The target is Spore-associated protein A from Actinomycetes.

Target sequence: MTRLSRSAVRLRAATVCGIAAISMVTGAGVASATNPSDAPPGYAGPFSYCKGSRYDSIPLGNGHAYIDIWRSAEGSGTLCAMTYDVQEGRHAMAVYIRREDWKTDWYDLGNYDRYAGAIYVGGTEIHCAYISGWVNVDGQYYNGGGEKKICS

Starting binder sequence: VALEIEIDDELKLTASFDADGNPTVEVLSKPPNLKALNVIPFRLLPPDDDDPEKEALLPIIRTYADGTTDIIQVRLQKKKDGTLEATAEEAADR

Predicted starting complex, target first:
């Protein structure tokens, strides 16, 4: 999905300790929310929905939001996660997945009406996955207190 | 060492990694018309434990008085030689 920016962004390097260091912001080597060509093995997404069976849920901010987690047996165990906002309006939100053998987390993050995701991680019968996320509503940050480890 | 980030000539902040490798952010100035400003640093894992390179996501969330929000997704990197670099992009919106 492509949308015109509401703002102009400039990044300038500075050395806090009095040594000038300047790093140009070019956009090179940095992906949007997730860049599919860089995705680790077993990652897929984002898609519109999770498939499989409901497996778990992570409450965010005492029920103001939640992460919905689904599982299927495909791909040596596949988890799918979506962070849902229960409040009306577009809000900033994110869902993150890390499989224990990956170099980095993969995610979907944006300004969404209903949810972030759906993102998938396969091979969870072999490698545990870690899932987390958040929703920000009118400056209120709703999170789950960390990652949830799931070995399925 | 820290990297100064300026957005729309009005929002200024610095970003760096602390001694433990965690991203840190300090807001230097912000426009007075925001209802809220949130920066949610998220450390990405390094390729391995002894890698001197660091990487983090710094989503900057601005909430305006009319309730609308936008997100500038900043990716902060520390290279092997200690150089900080950053890129920024609009986050997804659907």
């Amino acid at each position: 999905m492509t949308r015109l920016s509401r703002s102009a962004v400039r990044l300038r390097a500075a050395t806090v300790c009095g040594i000038a260091a300047i790093s140009m912001v070019t956009g090179a080597g940095v992906a949007s929310a997730t860049n599919p060509s860089d995705a680790p093995p077993g990652y897929a997404g984002p898609f519109s929905y999770c498939k499989g069976s409901r497996y778990d849920s992570i409450p965010l901010g005492n029920g103001h939001a939640y992460i919905d987690i689904w599982r299927s047996a495909e791909g040596s165990g596949t988890l799918c996660a979506m962070t849902y906002d229960v409040q009306e309006g577009r809000h900033a939100m994110a869902v993150y997945i890390r499989r224990e053998d990956w170099k980095t987390d993969w995610y979907d993050l944006g300004n969404y009406d209903r949810y972030a995701g759906a993102i998938y991680v396969g091979g969870t019968e072999i490698h545990c996955a870690y899932i987390s996320g958040w929703v920000n509503v009118d400056g209120q940050y709703y999170n789950g207190g960390g990652e949830k480890k799931i070995c399925s | 060492v820290a990297l100064e980030i300026e957005i729309d000539d009005e929002l200024k902040l610095t970003a760096s990694f602390d001694a433990d490798g965690n991203p840190t952010v300090e807001v230097l100035s912000k426009p007075p018309n925001l209802k809220a400003l949130n920066v949610i640093p998220f450390r990405l894992l390094p390729p391995d434990d002894d890698d001197p390179e660091k990487e983090a996501l710094l989503p900057i969330i601005r909430t305006y008085a009319d309730g609308t929000t936008d997100i500038i997704q900043v990716r902060l990197q520390k290279k092997k030689d200690g150089t900080l670099e950053a890129t920024a992009e609009e986050a997804a919106d659907r």

All structures and binding effects described here were predicted by computation, and none was measured.

R94Q, at the binder's C-terminus, was predicted to be damaging relative to the starting design. The arginine had formed a salt bridge with target D108 and hydrogen bonds to target Y112 and the G117 backbone. Glutamine kept the main-chain bonds to target R90 and N111 and still lay against Y112, but lost those other interactions, probably because it is shorter and uncharged. The starting design remained the running best.

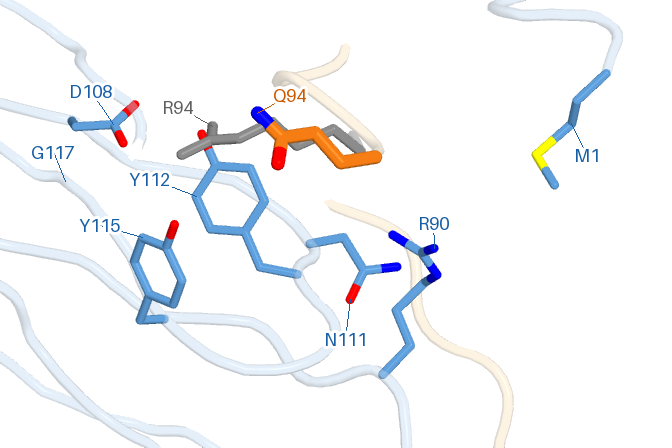
R94Q near target R90, D108, N111, Y112 and G117, with the old side chain in gray, the new one in orange and target residues in blue. Dashes in these pictures mark polar contacts in a single prediction; a bond that most other predictions lack is treated as absent in the text.

T63V, in binder strand 5, reduced predicted binding. Both threonine and valine rested against target D138, so the contacts did not explain the loss. The two are similar in shape, and a hydroxyl may simply be a better neighbor for a carboxylate than a methyl group is. The substitution was dropped.

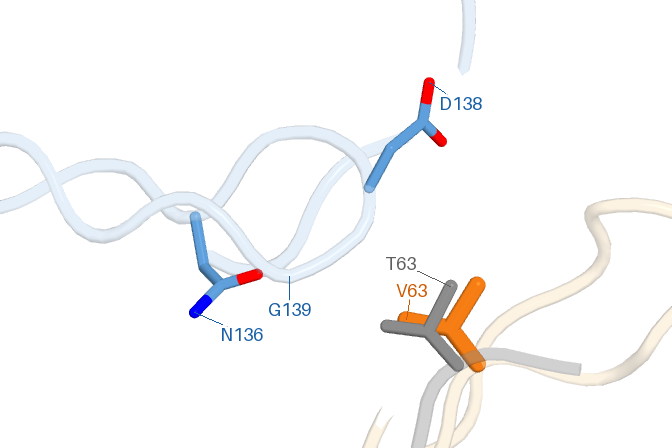
T63V beside target N136, D138 and G139.

The variant E6Q/T63K was far less likely to bind, by the model, and was discarded. In strand 1, binder E6 had paired its backbone with target R10 and formed salt bridges to R10 and R12, which neutral glutamine cannot make. Lysine at binder position 63 might have complemented target D138, but the complex could not be modelled reliably. The damage could not be assigned to either substitution alone.

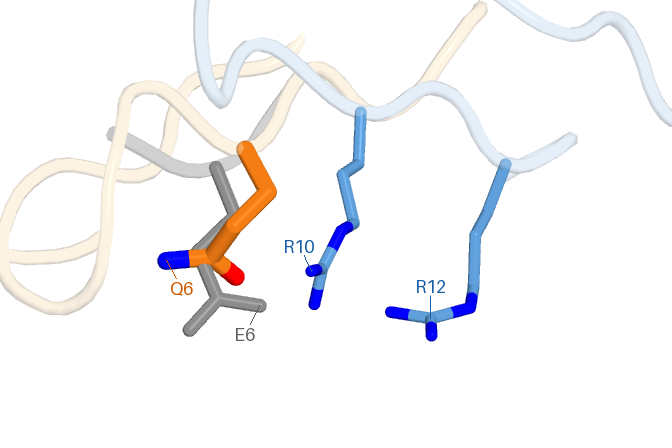
E6Q with target R10 and R12.

Predicted binding fell sharply with I5D, also in strand 1, and it was rejected. Isoleucine had made a hydrophobic contact with target L11, whereas aspartate found no stable partner. The binder shifted, losing the salt bridge from its D9 to target R10 and the contacts of its N38 with target G139. A charge was probably a poor fit for this nonpolar stretch of the strand pairing.

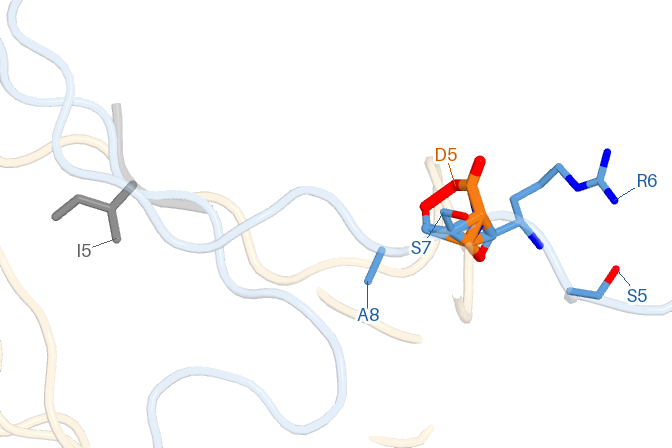
I5D near target S5, R6, S7 and A8, with the old binder superimposed on the new pose.

I71V, in strand 6, was predicted to be advantageous and became the running best. Isoleucine had touched target A92, L109, G110 and N111. Valine, shorter by one carbon, kept the A92 contact, while binder L44 came to rest against target D105. The smaller side chain may have let the surfaces settle together more comfortably, although the contacts alone did not establish why it helped.

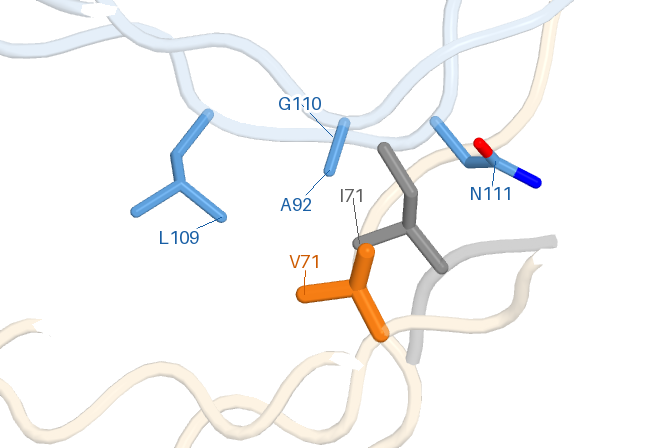
I71V among target A92, L109, G110 and N111.

Adding F42Y/L45R, in the loop after strand 4, improved predicted binding, and both substitutions were carried forward. Tyrosine preserved the phenylalanine's packing against target Y96 and D105 and added a hydrogen bond to D105, a natural partner for its hydroxyl. Arginine, like the leucine before it, lay against target R98 and bonded to D105 through its backbone, but it also brought two positive charges close together. The new hydrogen bond was a plausible source of the gain, though neither substitution was tested alone.

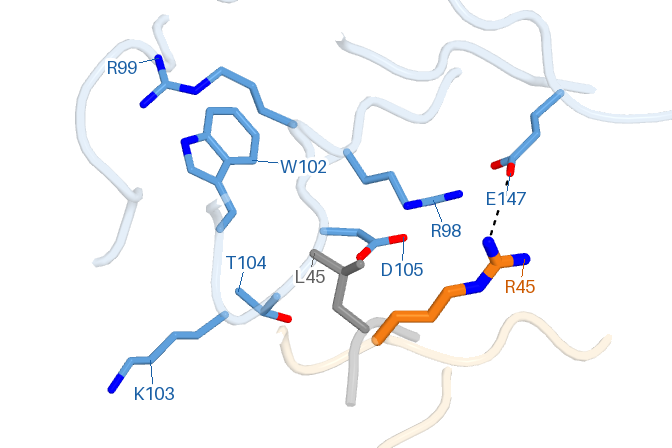
L45R near target R98, W102, K103, T104 and D105.

L3Q/P47A was predicted to be tolerated, with no clear gain, and was not retained. In strand 1 of the running best, L3 only grazed the target around A13, and glutamine made similarly faint contact with target L11. In the binder loop, P47 had lain against target W102 and K103, while alanine just reached K103. Neither original side chain appeared essential.

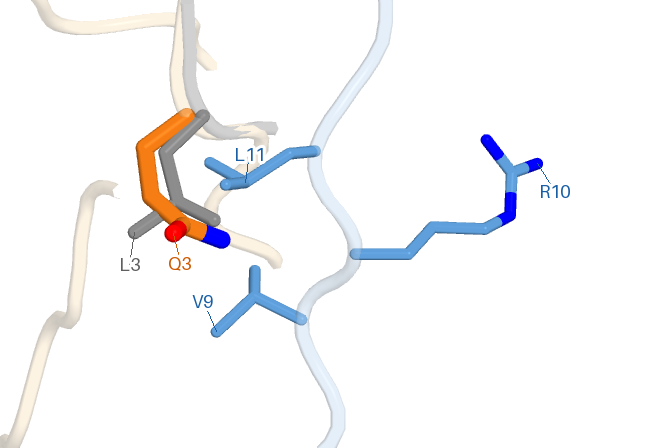
L3Q near target V9, R10 and L11, with the old binder superimposed on the new pose.

With E89L, in strand 7, predicted binding was essentially unchanged, so the running best stood. Glutamate had skimmed the target around G27 to S32, and leucine only brushed target V30, A31 and Y107, apparently too lightly to benefit from being hydrophobic. Strand 1 also slipped by two residues, with binder E4 and E6 pairing with target A14 and R12 instead of R12 and R10, which suggested some flexibility in the modelled register.

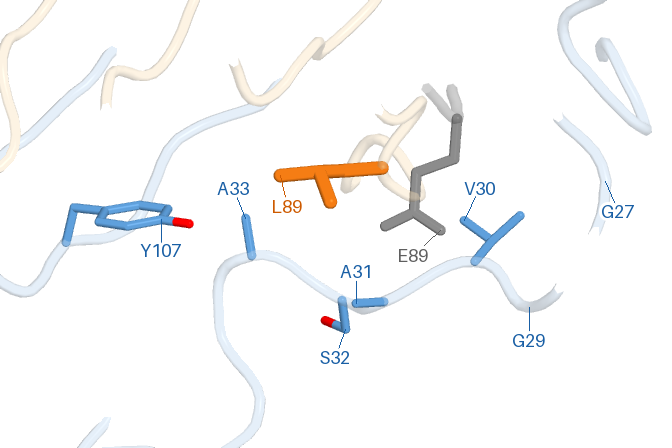
E89L near target G27, G29, V30, A31, S32 and Y107.

N38V/T69K was predicted to be strongly damaging and was set aside. In strand 4, binder N38 had hydrogen-bonded to target N136 and the G139 backbone, whereas the nonpolar valine merely touched G139. In strand 6, lysine gave up the threonine's packing and backbone bond with target N111 for a bond to the target R90 backbone and a salt bridge with D138. Strand 1 lost contacts too. The new charge pair evidently did not compensate, but the share of each substitution was unresolved.

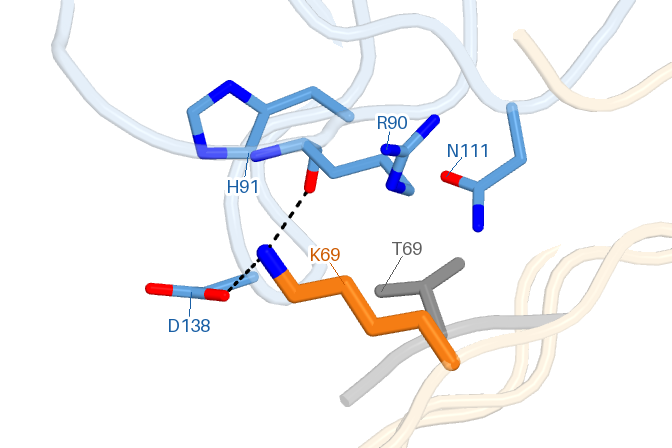
T69K with target R90, H91, N111 and D138.

The loop substitution Y42G made the binder much less likely to bind, by the model, and was not adopted. Glycine could supply neither the ring that had lain against target Y96 and D105 nor the hydrogen bond to D105. The binder moved, and strand 1 changed register. Since phenylalanine and tyrosine had both packed here, the ring probably served as an anchor, though the flexibility of glycine may also have unsettled the loop.

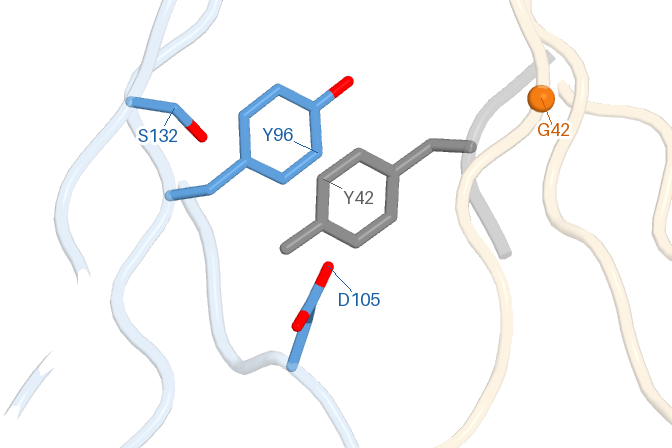
Y42G with target Y96, D105 and S132.

I72Y, in strand 6, left predicted binding about where it was and was not carried forward. Isoleucine had been in marginal contact with target S7, while tyrosine packed against target S7 and V9 and hydrogen-bonded to their backbones. Meanwhile, binder R62 lost its bond to S7, and binder R45 stopped packing against target R98. The gains and losses may have cancelled.

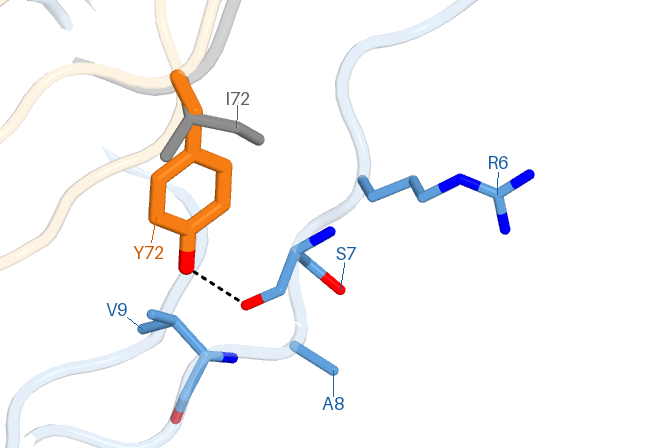
I72Y beside target R6, S7, A8 and V9.

A large drop in predicted binding ruled out L84W, in strand 7. Leucine had paired its backbone with target A21, but tryptophan lost that pairing and only skirted target A21 and S23. The binder was displaced, breaking the backbone bonds of its A2 and E4 with target A14 and R12 and separating its I5 from target L11. The indole ring was probably too bulky to preserve this arrangement of strands.

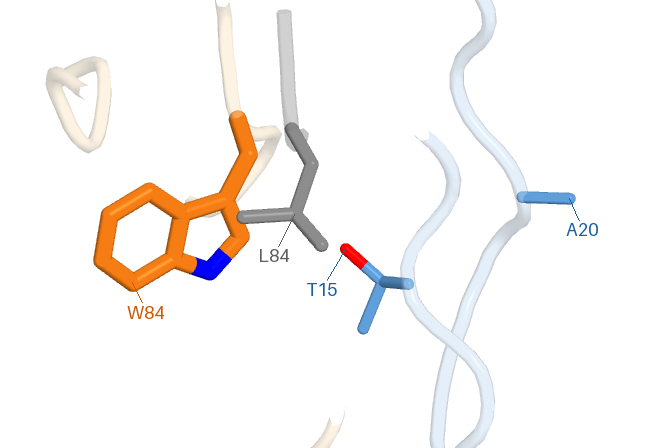
L84W near target T15 and A20.

At the neighboring position, E85I was predicted to be tolerated but brought no advantage, leaving the running best as it was. Glutamate had rested against target A21, and isoleucine made no lasting contact with the target. This side chain seemed to contribute little, whether charged or hydrophobic.

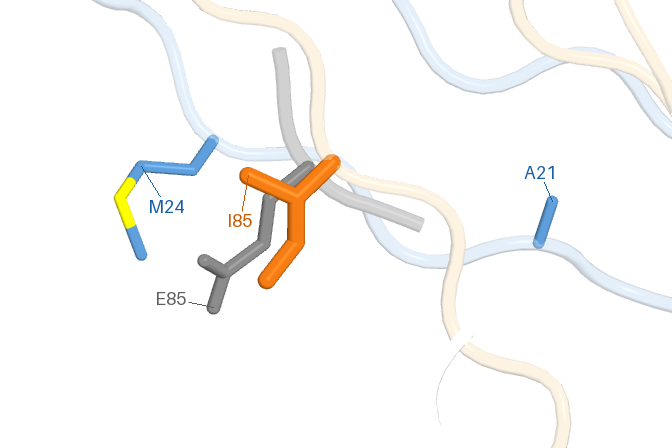
E85I with target A21 and M24.

D49P, in an acidic binder loop, improved predicted binding and joined the running best. Neither aspartate nor proline made stable contact with the target, so the effect was presumably indirect. Earlier in the loop, binder L44 gained backbone pairing with target D105 and packed against Y107, while binder R45 gave up its bond to D105 and its position next to the like-charged target R98. Binder K35 also packed against target D138. Proline restricts the backbone and may have favored a better-fitting loop shape.

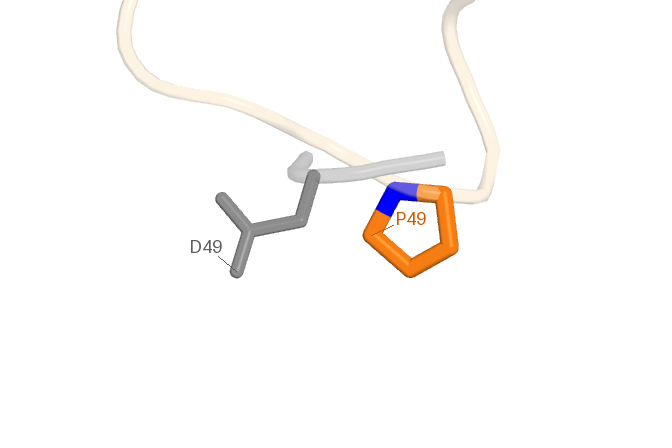
D49P, with no target residue close enough to be drawn.

Predicted binding was reduced by T63M, which was not kept. Methionine still touched target D138, but binder K35 lost its packing and salt bridge with that residue, and binder N38 lost its bond to the target G139 backbone. The longer side chain may have crowded this polar cluster. Together with T63V, the result suggested that both the small size and the hydroxyl of threonine suited the site.

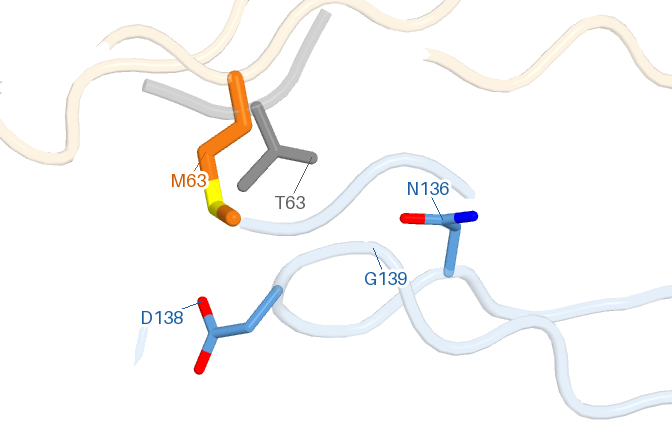
T63M beside target N136, D138 and G139.

The best design overall carried F42Y/L45R/D49P/I71V. It had a confidently modelled interface and was predicted to be far more likely to bind than the starting design.

Final binder sequence: VALEIEIDDELKLTASFDADGNPTVEVLSKPPNLKALNVIPYRLRPPDPDDPEKEALLPIIRTYADGTTDVIQVRLQKKKDGTLEATAEEAADR

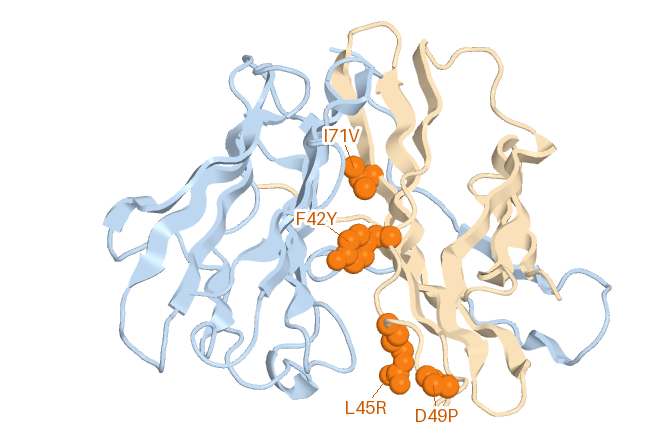
The final complex, with the target in pale blue, the binder in pale orange and the side chains that differ from the start as orange spheres.

The predictions favored a binder that paired its backbone with the target's N-terminal region, through E4, E6 and D8 along target A8 to R12 and through L84 at target A21. They favored a hydrophobic side chain at binder position 5, against target L11, and leucine over tryptophan at 84. Across the target's sheet, they favored an aromatic ring at binder position 42, against target Y96 and D105, and a compact valine at 71, against target A92. Binder I40, P59 and I61 covered target W134 with nonpolar side chains, but were never varied.

Polar anchors were favored around this patch: arginine at binder position 94 for target D108, threonine at 63 beside target D138, and binder K35 and N38 along target N136 to G139, although N38 was changed only together with T69 and K35 was untested. Proline at binder position 49 appeared to help by shaping the loop, while the substitutions tried at 3, 47, 72, 85 and 89 made little predicted difference. The model argued against an acidic residue at 5, glycine at 42, a bulky ring at 84, a nonpolar replacement at 63 and loss of the long, charged side chain at 94.